Questions and answers on a nanobody against an FHA domain

The target is an FHA domain-containing protein from an unclassified Variovorax, and the chain shown may be only one domain of it. FHA domains are best known for recognising phosphothreonine-containing peptides. The binder is a nanobody. Every structure and outcome here is computed: a structure prediction model's view of the interface sets each verdict, and nothing was measured in an assay.

Target sequence: MKRSLIQLDHGLSKLTILPSNNVVIGRDSVCDVVVYDERVSRQHVRIAMSRYTSGILDLSSRNGLYVNGFKVKAGQLRHLDVIRIGNTRFRFFETAPVGPDSALALMQST

Starting nanobody sequence: QVQLVESGGGLVQAGGSLRLSCAASGSTSEFNGIGWYRQAPGKQRELVAAIFVFGIIKYADSVKGRFTLSRDNAKNTVYLQMNSLKPEDTAVYYCNVEDDEEYWGQGTQVTVSS

Predicted structure:
């Protein structure tokens, strides 16, 4: 199963399954995750994921990147961390890892 | 396409040292992860040490304090300095590179005799 985000502060939380190991989040429609928030830059952050770790990088955004309330330029993402960009918050979810020898039914496939 | 060139394995007495190297070349110079995994007979492949994006470095608990991962960014090469080797470290060591795809080296045997 792939990592996912749940956007907070919208009543009914929507699960967004991250489509690849490198995703850009931003206001621009070409981003992998599009956010409708005027305080979010066109390309705001990049989440980069591997088998054992996930990280997030601020792409020189206007309003910065906050992880668990702290402004950061880059850092590790852990299960249940809260990401804030502009006025938009996400909770980050890790899933069971899938290795080259164990593409299991735990995921909807790799 | 990413190509991996591994070196440095071999036979060593317990308490000795080895230095593994893995040079990555190909279509990208940025990786989500680059490092070393190992597999002993009858066991699952496990992470030993890797450098992940944004300066994140992870070591297996069993090697912390004994193994040191380092990187030469100009050569896109990672090194694993293995000190105070134990027979339990005997395994095939694999270089691994992760991006949207995953690449493995052919593996190098490390054998630690008691």
């Amino acid at each position: 199963m792939k990592r996912s985000l749940i956007q907070l502060d919208h009543g009914l939380s929507k699960l967004t399954i991250l489509p690849s190991n490198n995703v850009v989040i931003g206001r621009d429609s070409v981003c992998d995750v599009v956010v409708y928030d005027e305080r979010v830059s066109r390309q705001h952050v990049r989440i980069a994921m591997s088998r054992y770790t996930s990280g997030i990088l601020d792409l020189s955004s206007r309003n910065g990147l906050y992880v668990n309330g702290f402004k950061v330029k880059a850092g590790q993402l852990r299960h249940l961390d809260v990401i804030r960009i502009g006025n938009t918050r996400f909770r980050f979810f890790e899933t069971a890892p899938v290795g080259p020898d164990s593409a299991l039914a735990l995921m909807q496939s790799t | 396409q990413v190509q991996l060139v591994e070196s440095g394995g071999g036979l060593v007495q317990a308490g000795g040292s080895l230095r593994l190297s893995c040079a990555a070349s190909g279509s990208t110079s940025e990786f989500n992860g680059i490092g070393w995994y190992r597999q002993a007979p009858g066991k699952q492949r496990e992470l030993v040490a890797a450098i992940f994006v944004f300066g994140i470095i992870k070591y297996a608990d069993s090697v912390k304090g004994r193994f040191t991962l380092s990187r030469d960014n100009a050569k896109n090469t990672v090194y694993l300095q293995m000190n105070s080797l134990k027979p339990e470290d005997t395994a095939v060591y694999y270089c691994n590179v992760e991006d949207d795809e995953e690449y493995w080296g052919q593996g190098t045997q490390v054998t630690v005799s008691s």

Residues are numbered sequentially along each chain, not by an antibody scheme.

The site on the target combines strand residues (Asn22, Arg46, Ala48, Met49, Ser50, Thr53, Ser54, Gly55, Leu57, Ala74, Gly75, Gln76) with loop residues (Ser20, Asn21, Arg51, Tyr52). It is mostly polar, with a small greasy patch around Ala48 and Leu57 and a positive charge at Arg51.

In the starting nanobody, Asn32 in CDR1 hydrogen-bonds target Asn21, Asn22 and Met49. In CDR2, Phe54 lies over the greasy patch. In CDR3, Asp99 and Asp100 bond with Asn21 and Asn22, while Glu102 forms a salt bridge with Arg51. Framework residues Tyr37 and Leu47 rest against target Tyr52.

Q: The first mutant carries two CDR2 substitutions, I56M and K58R. Ile56 touches target Gln76, and Lys58 only grazes Tyr52. What happens when one greasy side chain replaces another and one positive charge replaces another?

A: Predicted binding is unchanged, and the starting design remains the current lead. Met56 still touches Gln76, and Arg58 makes only marginal contact with Tyr52, Thr53 and Gln76. Both substitutions keep the character of the original side chain, which probably explains the flat result.

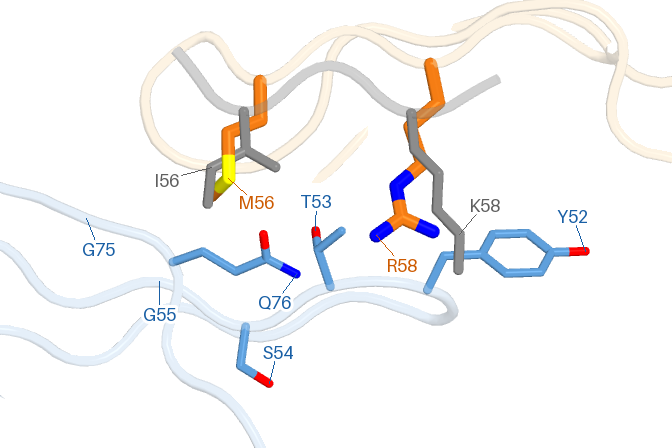
Close-up of I56M and K58R, with the old side chains in gray, the new ones in orange and target residues Tyr52, Thr53, Ser54, Gly55, Gly75 and Gln76 in blue. These views use one predicted model apiece and draw its polar contacts as dashes; the text counts only contacts that most of the models share.

Q: The next mutant makes one CDR3 substitution, D100N. The side chain of Asp100 hydrogen-bonds the backbone of target Asn21 and Asn22, and also the side chain of Asn22. Does the negative charge matter here?

A: The predicted effect is neutral, so the current lead stays as it was. Asn100 makes the same hydrogen bonds as Asp100, and Lys58 gains a contact with Tyr52. The likely reading is that this spot needs a polar side chain able to hydrogen-bond more than it needs a charge.

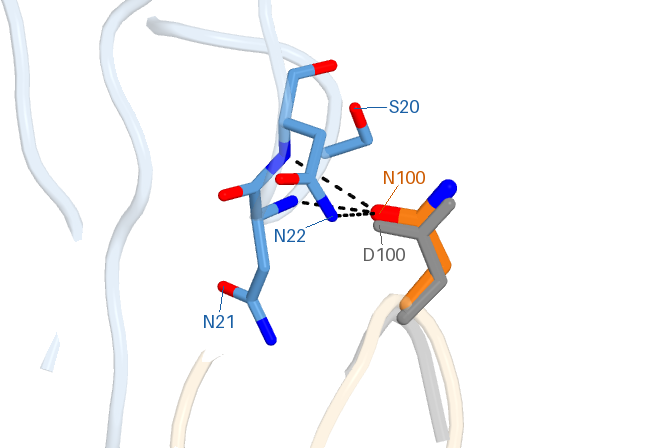
Close-up of D100N beside target residues Ser20, Asn21 and Asn22.

Q: Two substitutions now arrive together, F54Y in CDR2 and D100E in CDR3. Phe54 covers Arg46, Ala48, Gly55, Ile56, Leu57 and Ala74 of the target, while Asp100 bonds with Asn21 and Asn22. What do an added hydroxyl and a longer acid do?

A: This mutant is expected to be a stronger binder, and it becomes the current lead. Tyr54 keeps most of the greasy contacts and adds a hydrogen bond to Arg46. Glu100 keeps the bonds of Asp100 and also touches Asn21. Tyrosine's mix of aromatic ring and polar group may suit this mixed surface, but the two substitutions were not separated, so neither can be given the credit.

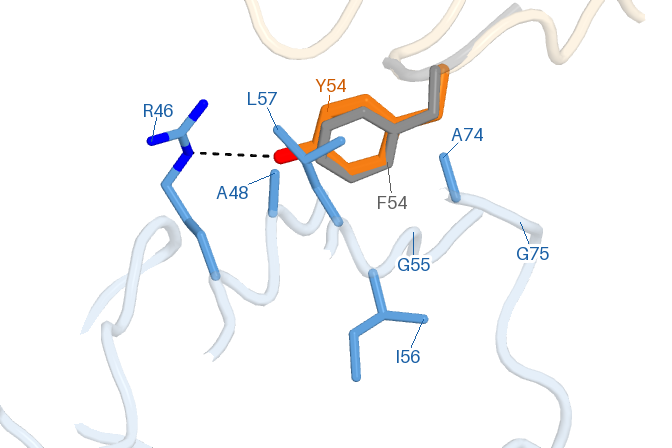
Close-up of F54Y with target residues Arg46, Ala48, Gly55, Ile56, Leu57, Ala74 and Gly75.

Q: I56G is tried alone. In the current lead, Ile56 touches target Thr53 and Gln76. Can CDR2 do without that side chain?

A: Predicted binding is improved, and I56G is carried forward. Gly56 makes no lasting contact of its own, but the neighbours rearrange: Asn32 gains a hydrogen bond to Arg46 and swaps its contact with Met49 for one with Ala48, while Val53 moves from Ala48 to Leu57. A plausible reason is that a greasy side chain gained little beside polar Thr53 and Gln76, so losing it cost little.

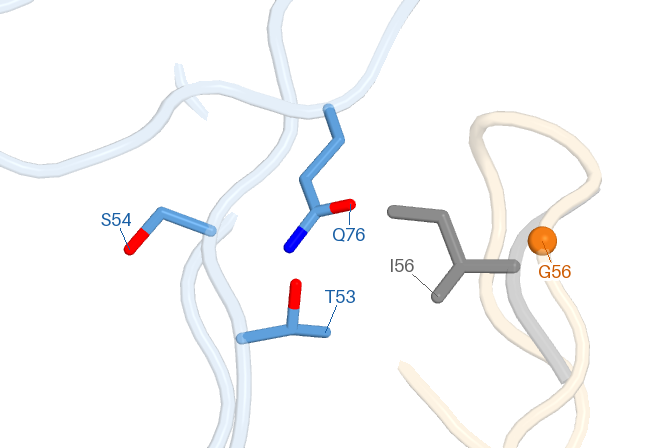
Close-up of I56G with target residues Thr53, Ser54 and Gln76.

Q: Attention turns to CDR1 with N32A. Asn32 hydrogen-bonds the backbone of target Asn21 and Met49 and the side chains of Asn22 and Arg46, and it touches Ala48. How much rests on its polar group?

A: The mutant is predicted to be a far weaker binder, and the current lead is kept. Ala32 touches Ala48, Met49 and Ser50 but has no side-chain hydrogen bonds to offer. Some CDR3 bonds to Asn21 disappear as well. The loss of polarity at position 32 is the likely cause.

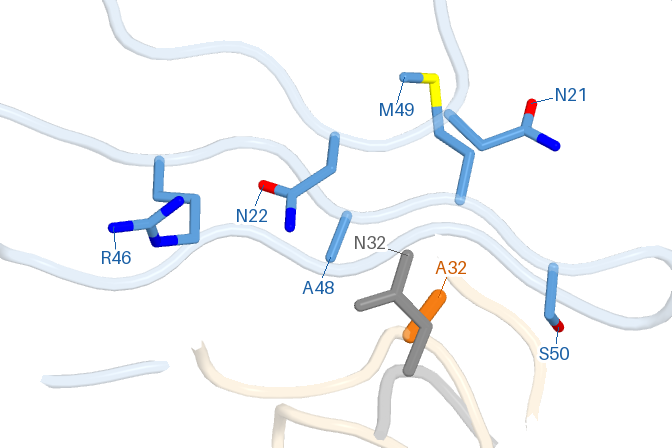
Close-up of N32A with target residues Asn21, Asn22, Arg46, Ala48, Met49 and Ser50.

Q: Would a small polar residue do better? This mutant pairs N32S with E102I, so Asn32's hydrogen bonds and Glu102's salt bridge with target Arg51 are both at stake.

A: Predicted binding is sharply reduced, and the lead does not change. The model settles on no reliable position for either new side chain, so there are no contacts to interpret. Isoleucine cannot form a salt bridge, which may contribute, but the share of each substitution is unknown.

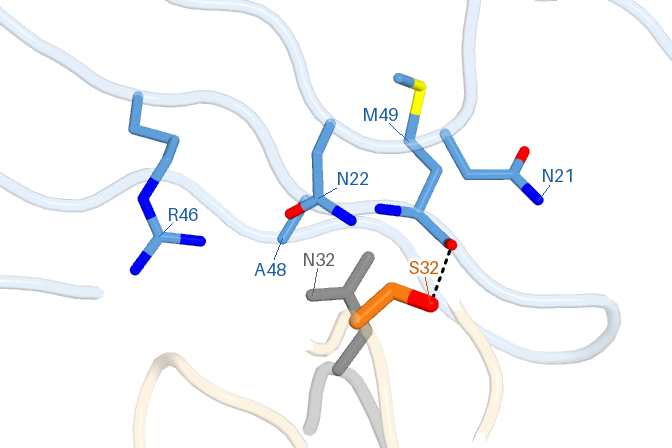
Close-up of N32S with target residues Asn21, Asn22, Arg46, Ala48 and Met49.

Q: The same two positions change again, now as N32L and E102A. The hydrogen bonds of Asn32 and the salt bridge from Glu102 to Arg51 are again replaced by greasy side chains. Can added greasy contact make up for them?

A: The predicted effect is strongly negative, and the current lead holds. Leu32 touches Ala48, Met49, Ser50 and Thr53, but Ala102 has no stable contact and the whole nanobody shifts on the target. Greasy contact apparently does not replace the lost polar and charged partners, though the pair cannot be untangled here.

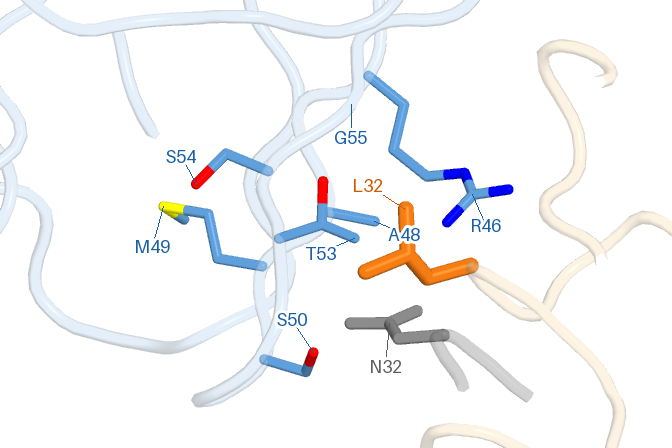
Close-up of N32L with target residues Arg46, Ala48, Met49, Ser50, Thr53, Ser54 and Gly55.

Q: N32Q, made alone, keeps the same amide group as Asn32 on a side chain one carbon longer. Is that close enough to preserve the bonds to Asn21, Asn22, Met49 and Arg46?

A: No: this mutant is expected to bind far more weakly, and Asn32 stays in the lead. The position of Gln32 is not predicted with confidence. Since the chemical group is the same, the extra length is the probable problem.

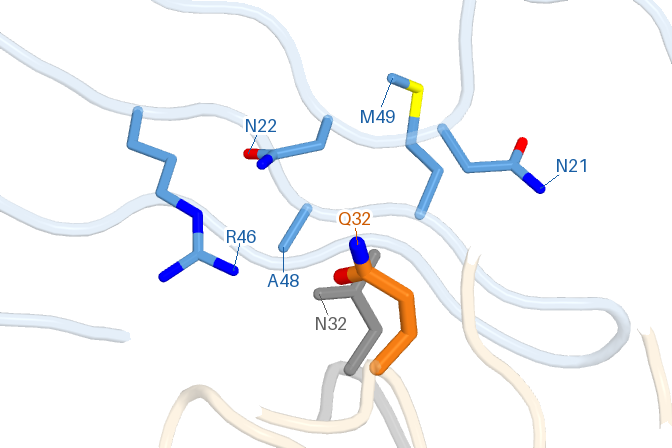
Close-up of N32Q with target residues Asn21, Asn22, Arg46, Ala48 and Met49.

Q: E102L tests the CDR3 acid alone. Glu102 forms a salt bridge with target Arg51. What if a greasy side chain of similar size takes its place?

A: The substitution is predicted to impair binding severely, and the lead is unchanged. Leu102 has no dependable modelled position. It carries no charge to pair with Arg51, which likely accounts for much of the loss.

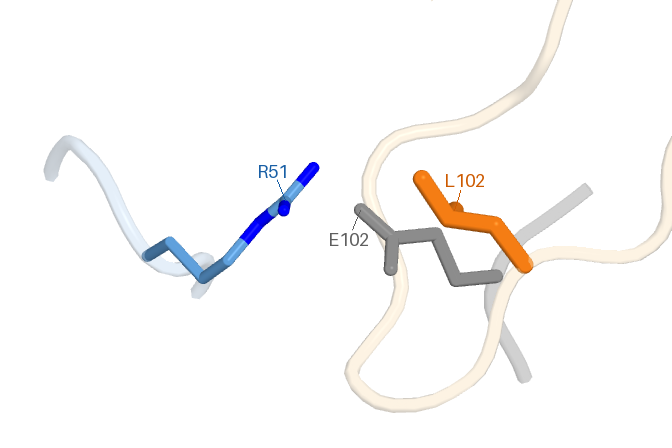
Close-up of E102L with target residue Arg51.

Q: The next mutant combines Y54F and E102D. In the current lead, Tyr54 hydrogen-bonds target Thr53 and also touches Ser54, Gly55, Gly75 and Gln76, while Glu102 pairs with Arg51. One substitution removes a hydroxyl and the other shortens an acid. What follows?

A: Predicted binding is much weaker, and neither substitution is kept. Phe54 turns to Ala48, Gly55, Ile56, Leu57 and Gly75, without the bond to Thr53. Asp102 still pairs with Arg51, and Glu98 now does too, but Asn32 loses its bond to Arg46. The missing hydroxyl is a reasonable suspect, though not an isolated one.

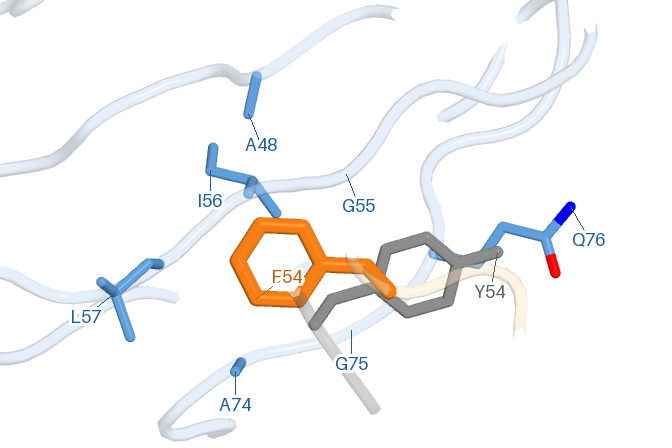
Close-up of Y54F with target residues Ala48, Gly55, Ile56, Leu57, Ala74, Gly75 and Gln76.

Q: Y54H comes together with D99E. Tyr54 has the contacts just described, and Asp99 bonds target Asn21 through its backbone and Asn22 through its side chain. Do a smaller polar ring and a longer acid fit?

A: The pair is expected to make a far weaker binder, so the current lead stands. Neither new side chain is placed reliably, so the contacts do not explain the result or show which substitution matters more.

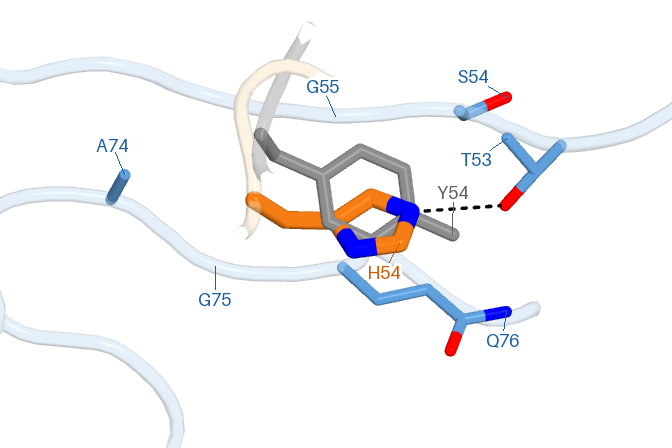
Close-up of Y54H with target residues Thr53, Ser54, Gly55, Ala74, Gly75 and Gln76.

Q: Two neighbours in CDR2 change at once, V53R and Y54I. Val53 touches target Leu57, and Tyr54 bonds Thr53 and covers the residues around it. Can this stretch take a charge and lose its aromatic ring?

A: Binding is predicted to fall steeply, and the lead is again retained. Both new side chains lack a confident position. A charged arginine is a poor match for greasy Leu57, which may be part of the reason, but the two effects remain mixed.

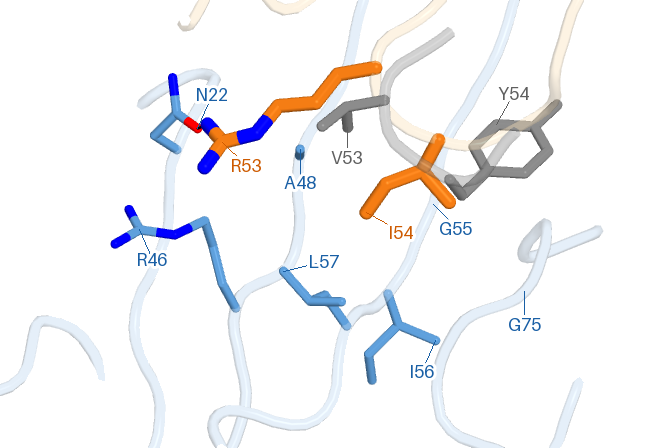
Close-up of Y54I and V53R with target residues Asn22, Arg46, Ala48, Gly55, Ile56, Leu57 and Gly75.

Q: E102D returns, this time with G33A in CDR1. Gly33 has no lasting contact with the target, and Glu102 holds its salt bridge with Arg51. What does the shorter acid do in this company?

A: Predicted binding is stronger, and this mutant becomes the current lead. Asp102 keeps the salt bridge, Glu98 adds another to Arg51, and Tyr54 gains a contact with Ala74. Ala33 only brushes Ser50. Extra charge pairing at Arg51 may help, but the gain belongs to the pair.

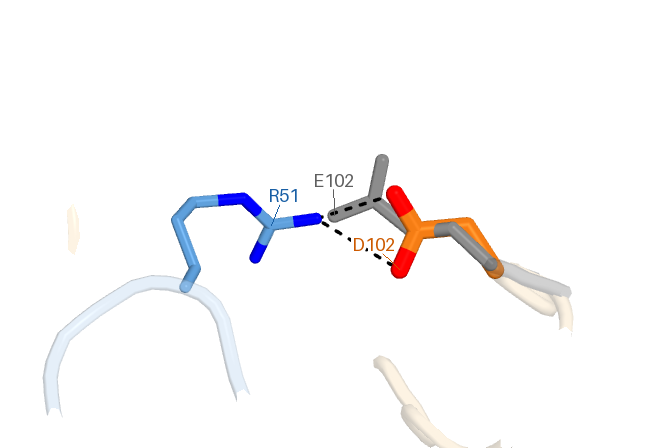
Close-up of E102D with target residue Arg51.

Q: E30K and D102T are combined next. Glu30 in CDR1 lies at the edge of target Arg46 and Leu57, and Asp102 pairs with Arg51. What happens when both acids go?

A: The mutant is predicted to bind less well, and the current lead remains. Lys30 only skims Arg46, and Thr102 is left with a marginal contact to Arg51. Threonine has no charge, so the lost salt bridge is a likely contributor, with the part played by E30K unresolved.

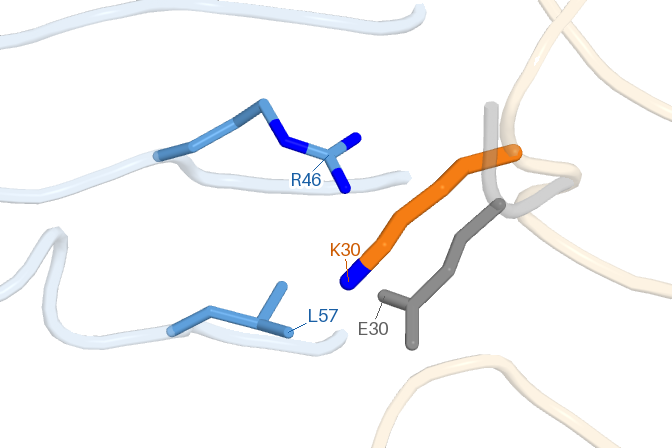
Close-up of E30K with target residues Arg46 and Leu57.

Q: I34M in CDR1 and E101G in CDR3 change two residues that have no lasting contact with the target. Is there any effect from a distance?

A: Predicted binding is unchanged, so the lead is too. Met34 and Gly101 also make no stable contact, which fits the result.

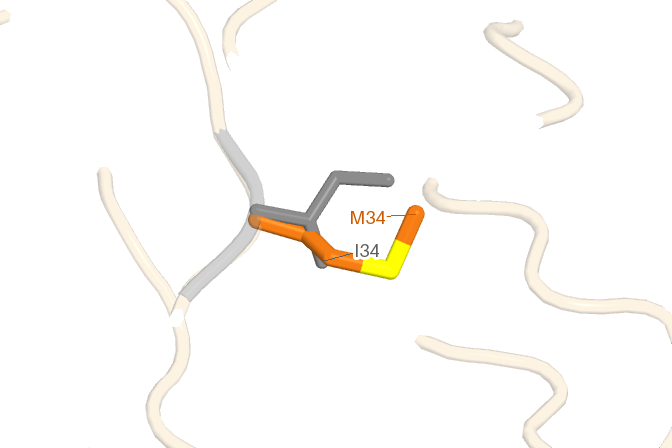
Close-up of I34M, where no target residue is close enough to be drawn.

Q: What of E101G alone, which removes an acid that does not touch the target?

A: Again the predicted effect is nil, and Glu101 stays. Gly101 makes no lasting contact either, so this side chain seems to matter little to the interface.

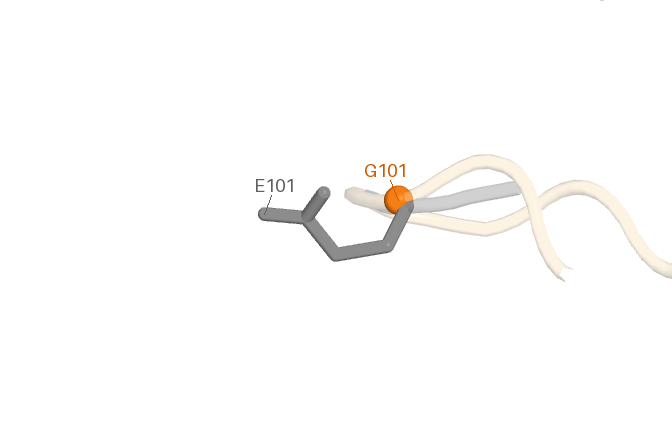
Close-up of E101G, where no target residue is close enough to be drawn.

Q: Which design finishes as the overall best?

A: The mutant with G33A and E102D, built on F54Y, D100E and I56G. It is predicted to be a far stronger binder than the starting nanobody, with a confidently modelled interface.

Final nanobody sequence: QVQLVESGGGLVQAGGSLRLSCAASGSTSEFNAIGWYRQAPGKQRELVAAIFVYGGIKYADSVKGRFTLSRDNAKNTVYLQMNSLKPEDTAVYYCNVEDEEDYWGQGTQVTVSS

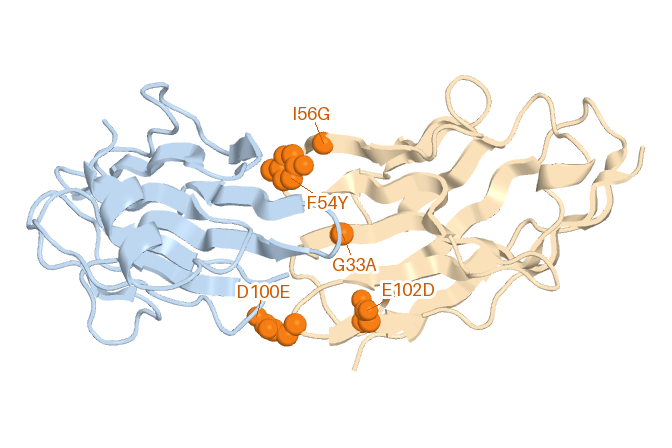
The whole final complex, with the target in pale blue, the nanobody in pale orange and the side chains that differ from the start as orange spheres.

Q: What does this target want from a binder?

A: The predictions favor asparagine at position 32 most clearly. Its side chain bonds Asn21, Asn22, Met49 and Arg46, and alanine and glutamine each fail there alone; serine and leucine also fail, though in company. Avoid greasy, shortened or lengthened replacements.

Position 102 needs an acid facing Arg51. Leucine alone is strongly unfavorable, and the mutants with isoleucine, alanine or threonine also lose. Aspartate keeps the salt bridge, but its results depend on its partners.

Position 54 favors tyrosine, which combines an aromatic ring with a hydrogen bond. Phenylalanine, histidine and isoleucine all do worse in the later lead, always alongside another substitution, so this lesson is less certain.

Position 100 wants a side chain that hydrogen-bonds Asn21 and Asn22: aspartate and asparagine are predicted to be equal, and glutamate appears in the final design. Asp99 also bonds there and is best kept, though its one replacement was tested only in a pair. A small residue serves at position 56, where glycine improves on isoleucine. Val53 sits by greasy Leu57, so a charge there looks risky, again on paired evidence. Positions 34 and 101 offer little to gain from the changes tried.